# Reading a nanobody's interface with a LuxR-family regulator

The target is a LuxR-family transcriptional regulator from Paenibacillus larvae, or possibly one domain of it. Its binding site combines helix surfaces with loops drawn from both ends of the chain.

Target sequence: MYTTALFEKLSERETKLLCLLACGYNDKEIAHQLFISRRRVGEIISNLKQKLDVSTRVGLGIIAYHLHLIELQDMKRKSQMASENES

The binder is a 123-residue nanobody with three binding loops, CDR1 to CDR3.

Starting sequence: QVQLQESGGGLVQPGGSLRLSCAASGDIPIGLAAGWYRQAPGHQRELVAVKRALHSPEYTESVKGRFTISRDNARKMVYLQMNSLKPEDTAVYYCNAESLRVRGPRARFEYYWGQGTQVTVSS

Folding the sequences together gives this model.
């Protein structure tokens, strides 16, 4: 179980980036959606890993789901639309 | 479509209690933020309580210690327990939520509002 100290005050931008990452958006897509540079996306991801005490993007995604920040259906919608576009 | 629906309002005497409920429909989580606002006649809508993901609940000063916001994320429910009610708490109470909406390659962080539920505190 995560403590409040481990989840101590993510900024609104950090939380939104975490949601997008967990739904499968890549750094380019995240940068576009949040109107920031790709470099800034990388910095925020590094901060999230540190603050949430995980070493991987997969870990970030698991935490986002565990905290009910996203639903599996949101991840499925992202994947479904990508498959349809590729055909 | 995402809909928020409030319930639990009504008429209560000063010092009484009410529990407001807010149900979210559809497949949208209420995980980013959920809150309650109120509007009395002749006044602007004001924040009452908000629970942001990963943060302690925040309350307007006039309700601290009397009102408690809580969330049941699995049931997509938000609650406002209102104790020691005063005539000044009379208002229409609105549920609000912020969530991510995924539309293929696009996503938006959207705010959703309920229709409101009347709370009247009078003797």
């Amino acid at each position: 179980m995560y403590t409040t100290a481990l989840f101590e005050k993510l900024s609104e931008r950090e939380t939104k980036l975490l949601c997008l990452l967990a739904c499968g958006y890549n750094d380019k897509e995240i940068a576009h959606q949040l109107f920031i540079s790709r470099r800034r996306v990388g910095e925020i991801i590094s901060n999230l890993k540190q603050k949430l005490d995980v070493s991987t993007r997969v870990g970030l995604g698991i935490i986002a789901y565990h905290l009910h920040l996203i639903e599996l259906q949101d991840m499925k919608r992202k994947s479904q639309m990508a498959s349809e576009n590729e055909s | 479509q995402v809909q928020l629906q409030e319930s639990g309002g009504g008429l209560v005497q000063p010092g009484g209690s009410l529990r407001l409920s807010c149900a979210a429909s559809g497949d949208i989580p209420i995980g980013l933020a959920a809150g309650w606002y109120r509007q009395a006649p002749g006044h602007q809508r004001e924040l009452v309580a908000v629970k942001r993901a990963l943060h302690s609940p925040e309350y307007t000063e006039s309700v601290k210690g009397r009102f408690t916001i809580s969330r049941d994320n699995a049931r997509k429910m938000v609650y406002l327990q209102m104790n020691s009610l005063k005539p000044e708490d009379t208002a229409v109470y609105y549920c609000n939520a912020e969530s991510l909406r995924v539309r293929g390659p696009r996503a938006r962080f959207e705010y959703y509002w309920g229709q409101g539920t009347q709370v009247t505190v009078s003797s």

Numbering runs sequentially along each chain, without an antibody scheme. All structures and effects here are a structural model's predictions, plausible but unverified by experiment. Each step mutates the parent, meaning the best design so far.

## Contacts across the loops

Rank L54→I against the parent: which is predicted to bind more strongly? The parent is. In CDR2, L54 packs against target F7, L10 and L67, whereas the isoleucine variant finds no reliable binding arrangement. Both side chains are hydrophobic, so isoleucine's branch near the backbone may be the poor fit.

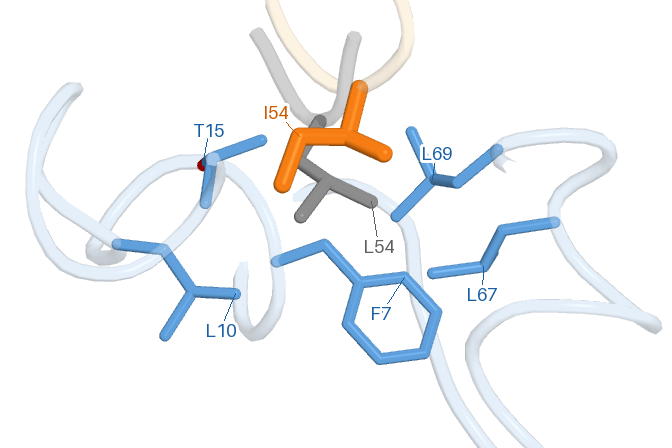
L54→I beside target F7, L10 and L67, with the old side chain gray, the new one orange and target residues blue. Here and below, any dashes link polar atoms that lie close in one sampled model; the text goes by what most predictions agree on, which may be fewer bonds.

Consider P29→F in CDR1. Does it raise, lower or preserve predicted binding? It preserves it. Proline rests on target L69, I70 and E71. Phenylalanine trades I70 for H68, while the binder's framework N73 loses its own contact with H68. The exchange seems even, and the parent stays.

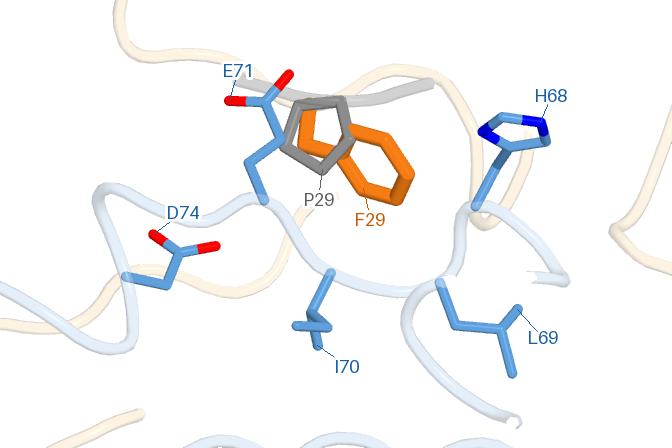
P29→F with target H68, L69, I70 and E71.

If you tried G104→R in CDR3, what would you anticipate? Essentially no change is predicted. Glycine's backbone hydrogen bond to target Y25 gives way to arginine's bonds to the backbone of target C23 and D74, plus packing on R77. Binder V102 also loses contact with Y25, so gains and losses may cancel. Glycine remains.

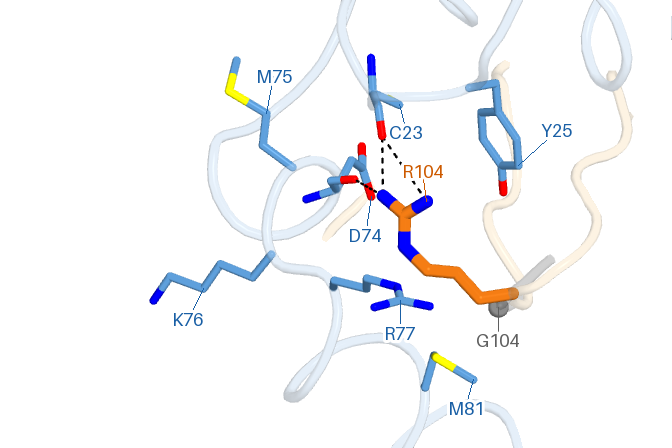
G104→R with target C23, Y25, D74 and R77.

## CDR1 and its neighbours

Which should bind more strongly, L32→T or the parent? The model favors the parent. Leucine in CDR1 packs on target C19, on a helix. With the shorter, more polar threonine, the binder's placement becomes uncertain, perhaps because that nonpolar contact needs leucine's reach.

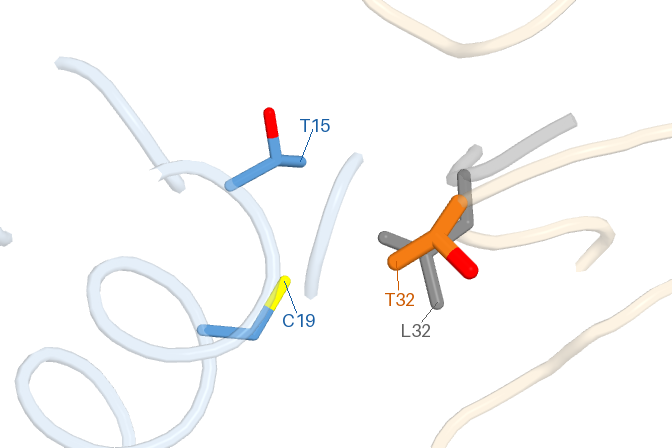
L32→T near target T15 and C19.

What does D27→Q in CDR1 do to computed binding? It leaves it about the same. Aspartate forms a salt bridge, a pairing of opposite charges, with target R77. Glutamine instead hydrogen-bonds to and packs on target Q73. The salt bridge looks replaceable, but the swap is not kept.

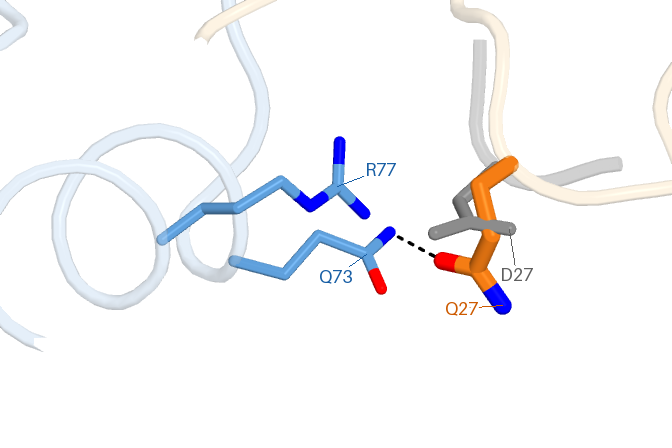
D27→Q with target Q73 and R77.

What would you expect from L32→N? Predicted binding declines. Asparagine puts a polar amide where leucine meets target C19, and the model cannot settle on a complex. Together with threonine, this suggests that the position prefers a sizeable hydrophobic side chain.

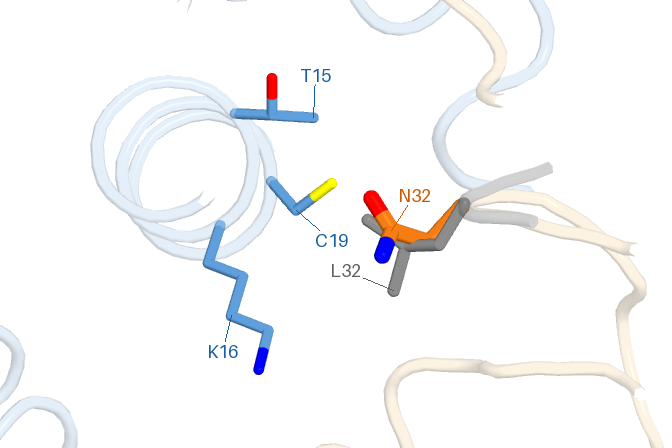
L32→N near target T15, K16 and C19.

Set A53→Y against the parent: which is the stronger predicted binder? Neither; they look equivalent. This CDR2 alanine only grazes target L69. Tyrosine packs on target L67, and binder L32 gains contact with target T15. The contacts don't explain why this brings no benefit, and alanine stays.

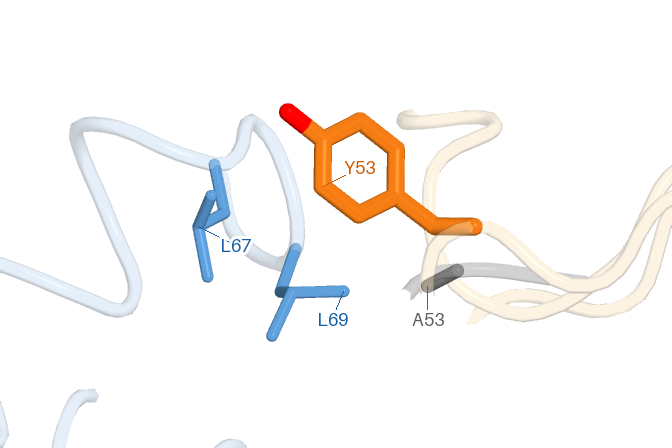
A53→Y with target L67 and L69.

## Close contacts and the margins

Consider V102→I in CDR3. Which way does predicted binding move? It falls. Valine sits among target Y25, D74, R77 and K78, and adding a single carbon leaves no dependable docking arrangement. The space may be particular about shape.

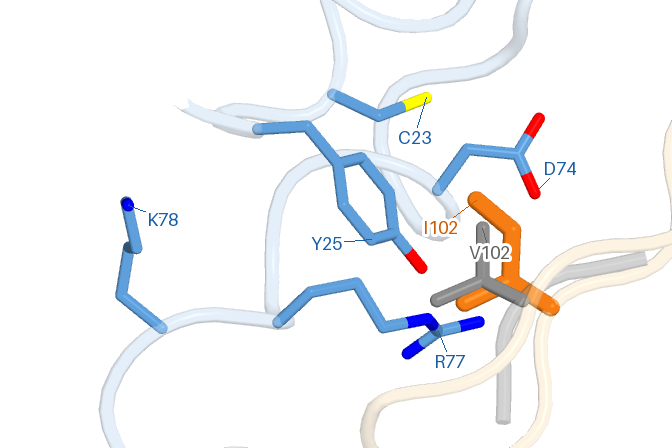
V102→I among target Y25, D74, R77 and K78.

Suppose you tried I28→F in CDR1: what would follow? The model expects essentially no change. Isoleucine just brushes target E71, and phenylalanine makes no lasting contact. A larger side chain probably offers little this far from the target, so the parent stands.

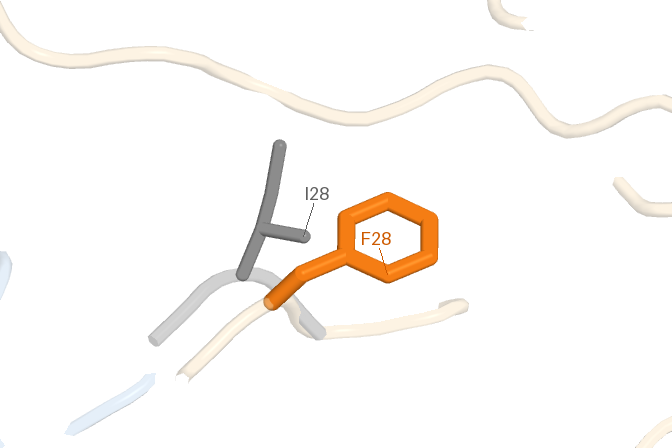
I28→F, with no target residue close enough to be drawn.

Between E98→I and the parent, which should hold the target more tightly? The parent, by prediction. This CDR3 glutamate lies near the like-charged target E12 but forms a salt bridge with target K16. Isoleucine removes both the repulsion and the attraction, and the complex becomes ill-defined. The salt bridge may be worth its awkward neighbour.

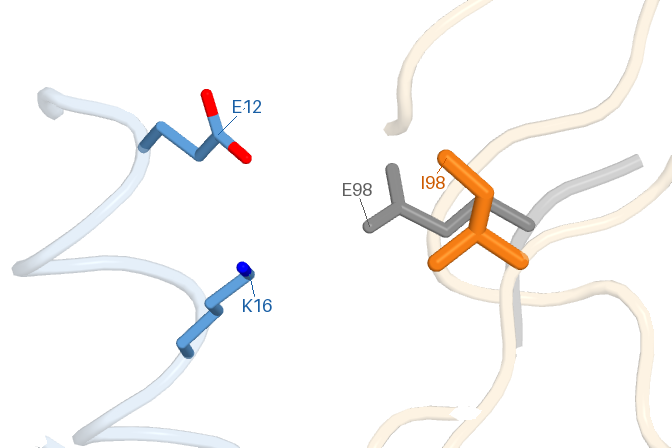
E98→I with target E12 and K16.

Does G31→D in CDR1 raise, lower or preserve modelled binding? It lowers it. Glycine makes only glancing contact with target H68 and L69, yet the aspartate variant has no convincing placement. There may be little room for a charged side chain, or the loop may need glycine's backbone freedom.

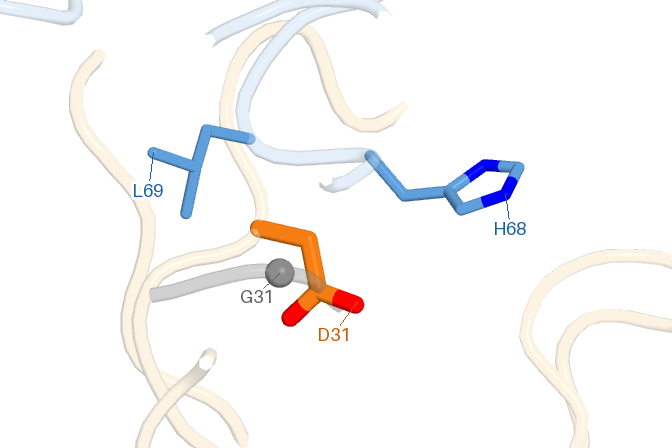
G31→D laid onto the parent's pose, beside target H68 and L69.

What would you anticipate from R103→V in CDR3? A decline is predicted. Arginine scarcely meets target Y25, but with valine the model loses confidence in how the binder sits. Direct contacts don't explain this, though an effect on loop shape is possible.

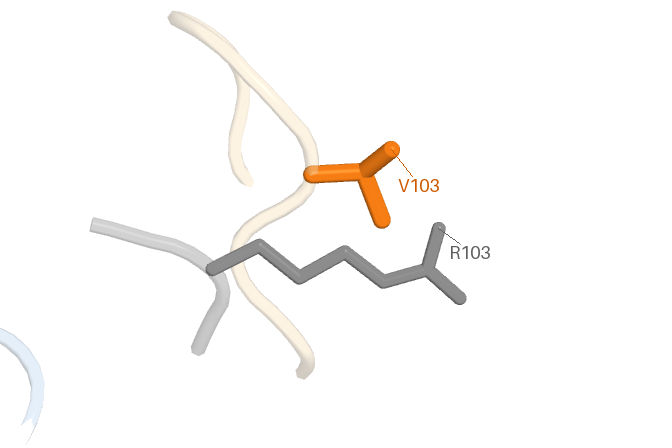
R103→V laid onto the parent's pose, with no target residue close enough to be drawn.

## CDR2 and CDR3

Rank H55→Q in CDR2 against the parent: which binds more strongly in the model? The variant does. Glutamine retains histidine's hydrogen bond to the backbone of target L10. Elsewhere, binder L32 gains packing on target T15, while binder V102 adds a backbone hydrogen bond to target R77 and contact with M81. The flexible amide may let the whole binder seat better. This variant becomes the parent.

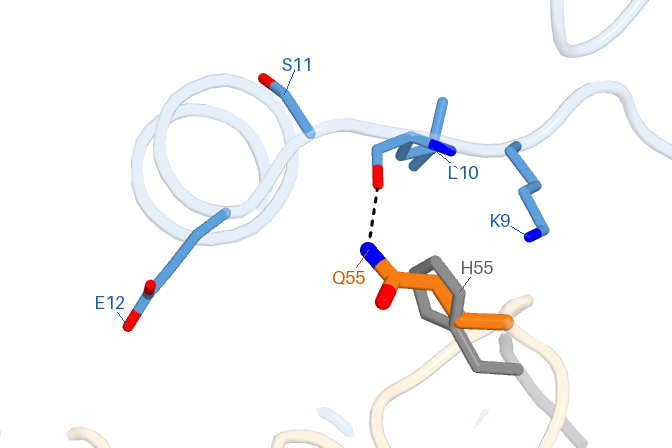
H55→Q beside target K9, L10, S11 and E12.

Consider V102→N. What happens to predicted binding? It drops. Asparagine hydrogen-bonds to target Y25 and the backbone of D74, and binder R103 gains a salt bridge with D74. However, valine's packing on target R77, K78 and M81 disappears, along with its backbone bond to R77. The new polar contacts apparently fail to repay that loss, so valine stays.

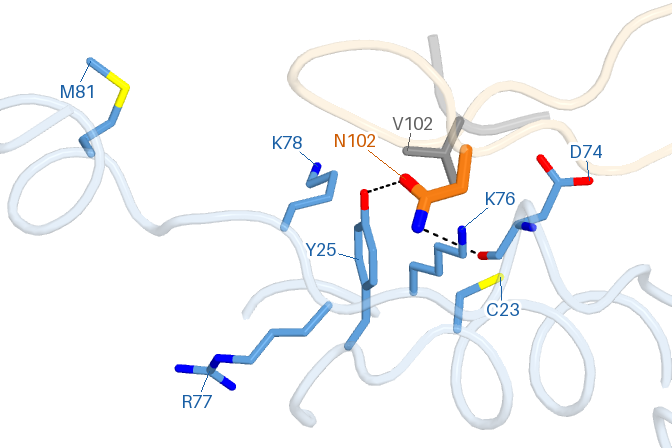
V102→N with target Y25, D74, R77, K78 and M81.

If you tried L54→F, what outcome would you expect? The prediction is an improvement. Phenylalanine keeps leucine's contacts with target F7, L10 and L67 and also reaches T15, L18 and L69, although binder V102 loses target M81. The broad ring seems to fill this mostly hydrophobic patch in a way that neither leucine nor isoleucine can. F54 joins Q55 in the parent.

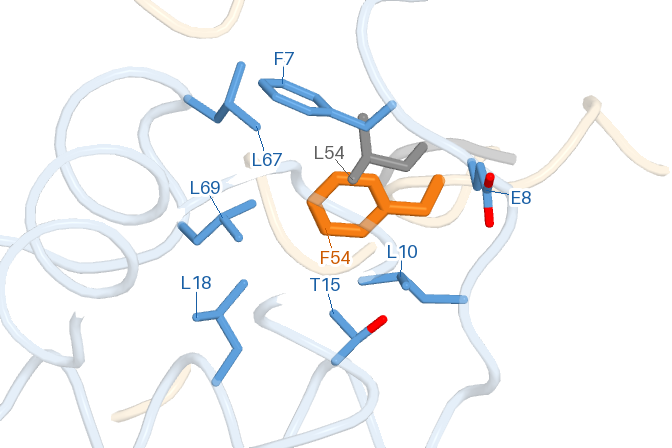
L54→F among target F7, L10, T15, L18, L67 and L69.

Which is expected to bind more strongly, R101→N in CDR3 or the parent? The parent is. Arginine forms a salt bridge with target D74 despite the like-charged R77 nearby, while asparagine holds no steady contact. Binder V102 also loses its backbone bond to D74 and its packing on R77. Added packing elsewhere, on target C19 and L69, seems too little to compensate.

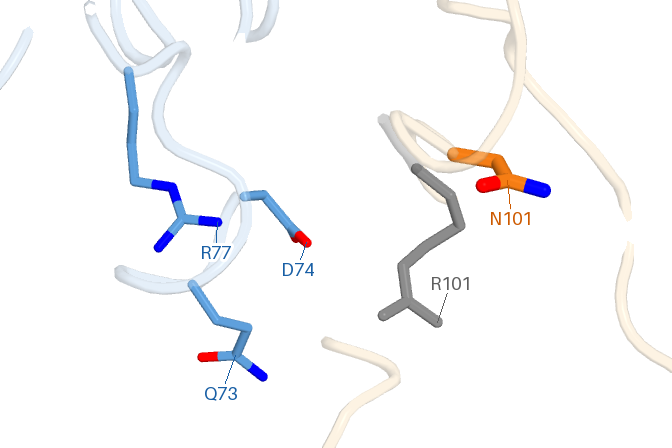
R101→N with target Q73, D74 and R77.

Consider V102→N again, now with F54 present. Does it raise, lower or preserve predicted binding? It raises it, and the mutation is kept. Asparagine again gives up packing on target R77 and K78 and bonds to Y25 and D74, but it now also hydrogen-bonds to Q80 and the backbone of M75. Binder P105 gains a backbone bond to Q80 too.

The two parents differ only at position 54, so F54 may shift the binder enough to complete this polar network. Valine also no longer has a contact with target M81 to lose. A mutation's value can depend on a residue in another loop.

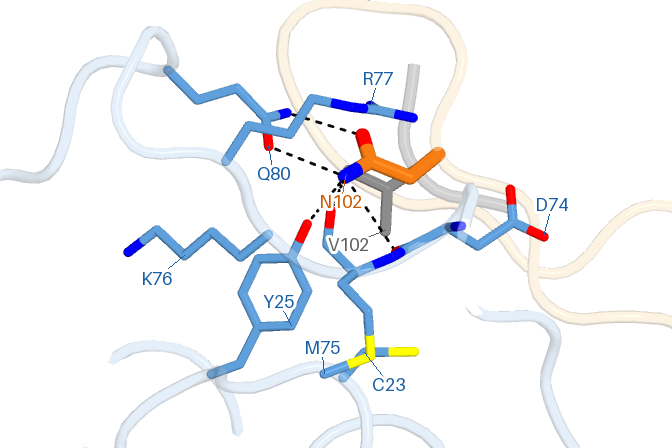
V102→N with target Y25, D74, M75, R77 and Q80.

What would you anticipate from A107→H in CDR3? Computed binding declines. Alanine packs on target Y25 and makes a backbone hydrogen bond to Q33. Histidine drops that bond but adds packing on target C23 and bonds to Y25 and the backbone of D74. Meanwhile binder N102 loses its bonds to target Q80 and the backbones of D74 and M75, gaining only one to the backbone of K76. The larger ring probably disrupts its neighbour's network, and alanine stays.

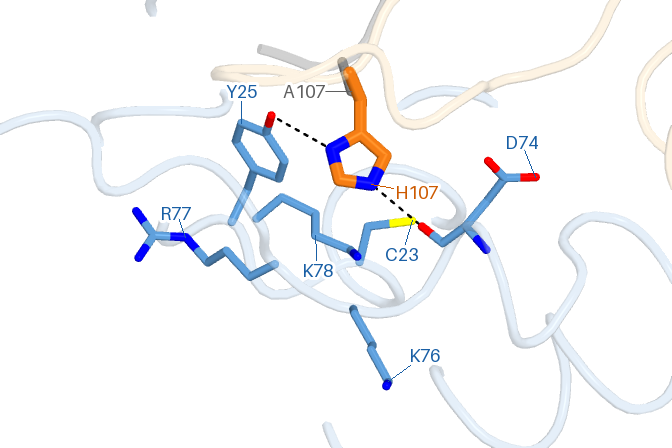
A107→H with target C23, Y25, D74 and K76.

## The assembled interface

The best design carries L54→F/H55→Q/V102→N. It is predicted to bind far better than the start, with a confidently modelled interface.

Final sequence: QVQLQESGGGLVQPGGSLRLSCAASGDIPIGLAAGWYRQAPGHQRELVAVKRAFQSPEYTESVKGRFTISRDNARKMVYLQMNSLKPEDTAVYYCNAESLRNRGPRARFEYYWGQGTQVTVSS

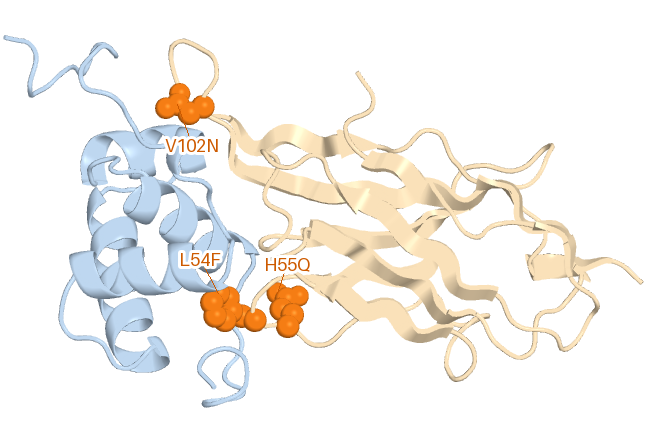
The final complex, with the target pale blue, the binder pale orange and side chains that differ from the start as orange spheres.

The predictions favor a hydrophobic anchor paired with a polar CDR3 network. The binder's aromatic F54 covers target L10, T15, L18, L52, L67 and L69, with Q55 bonding to the L10 backbone beside it. Binder L32 packs on target T15, while L100 and F109, never mutated here, cover target C19 and L20.

Among the charges, the model favors acidic E98 facing target K16 and basic R101 facing target D74. With F54 in place, it prefers an amide at binder position 102 to link target Y25, D74, M75 and Q80, and it favors keeping G31 and A107 small and R103 unchanged.

The predictions argue against isoleucine at binder positions 54 or 102, short polar residues at 32, and removing either of those salt bridges. The swaps tried at 27, 28, 29, 53 and 104 are tolerated but bring no predicted gain.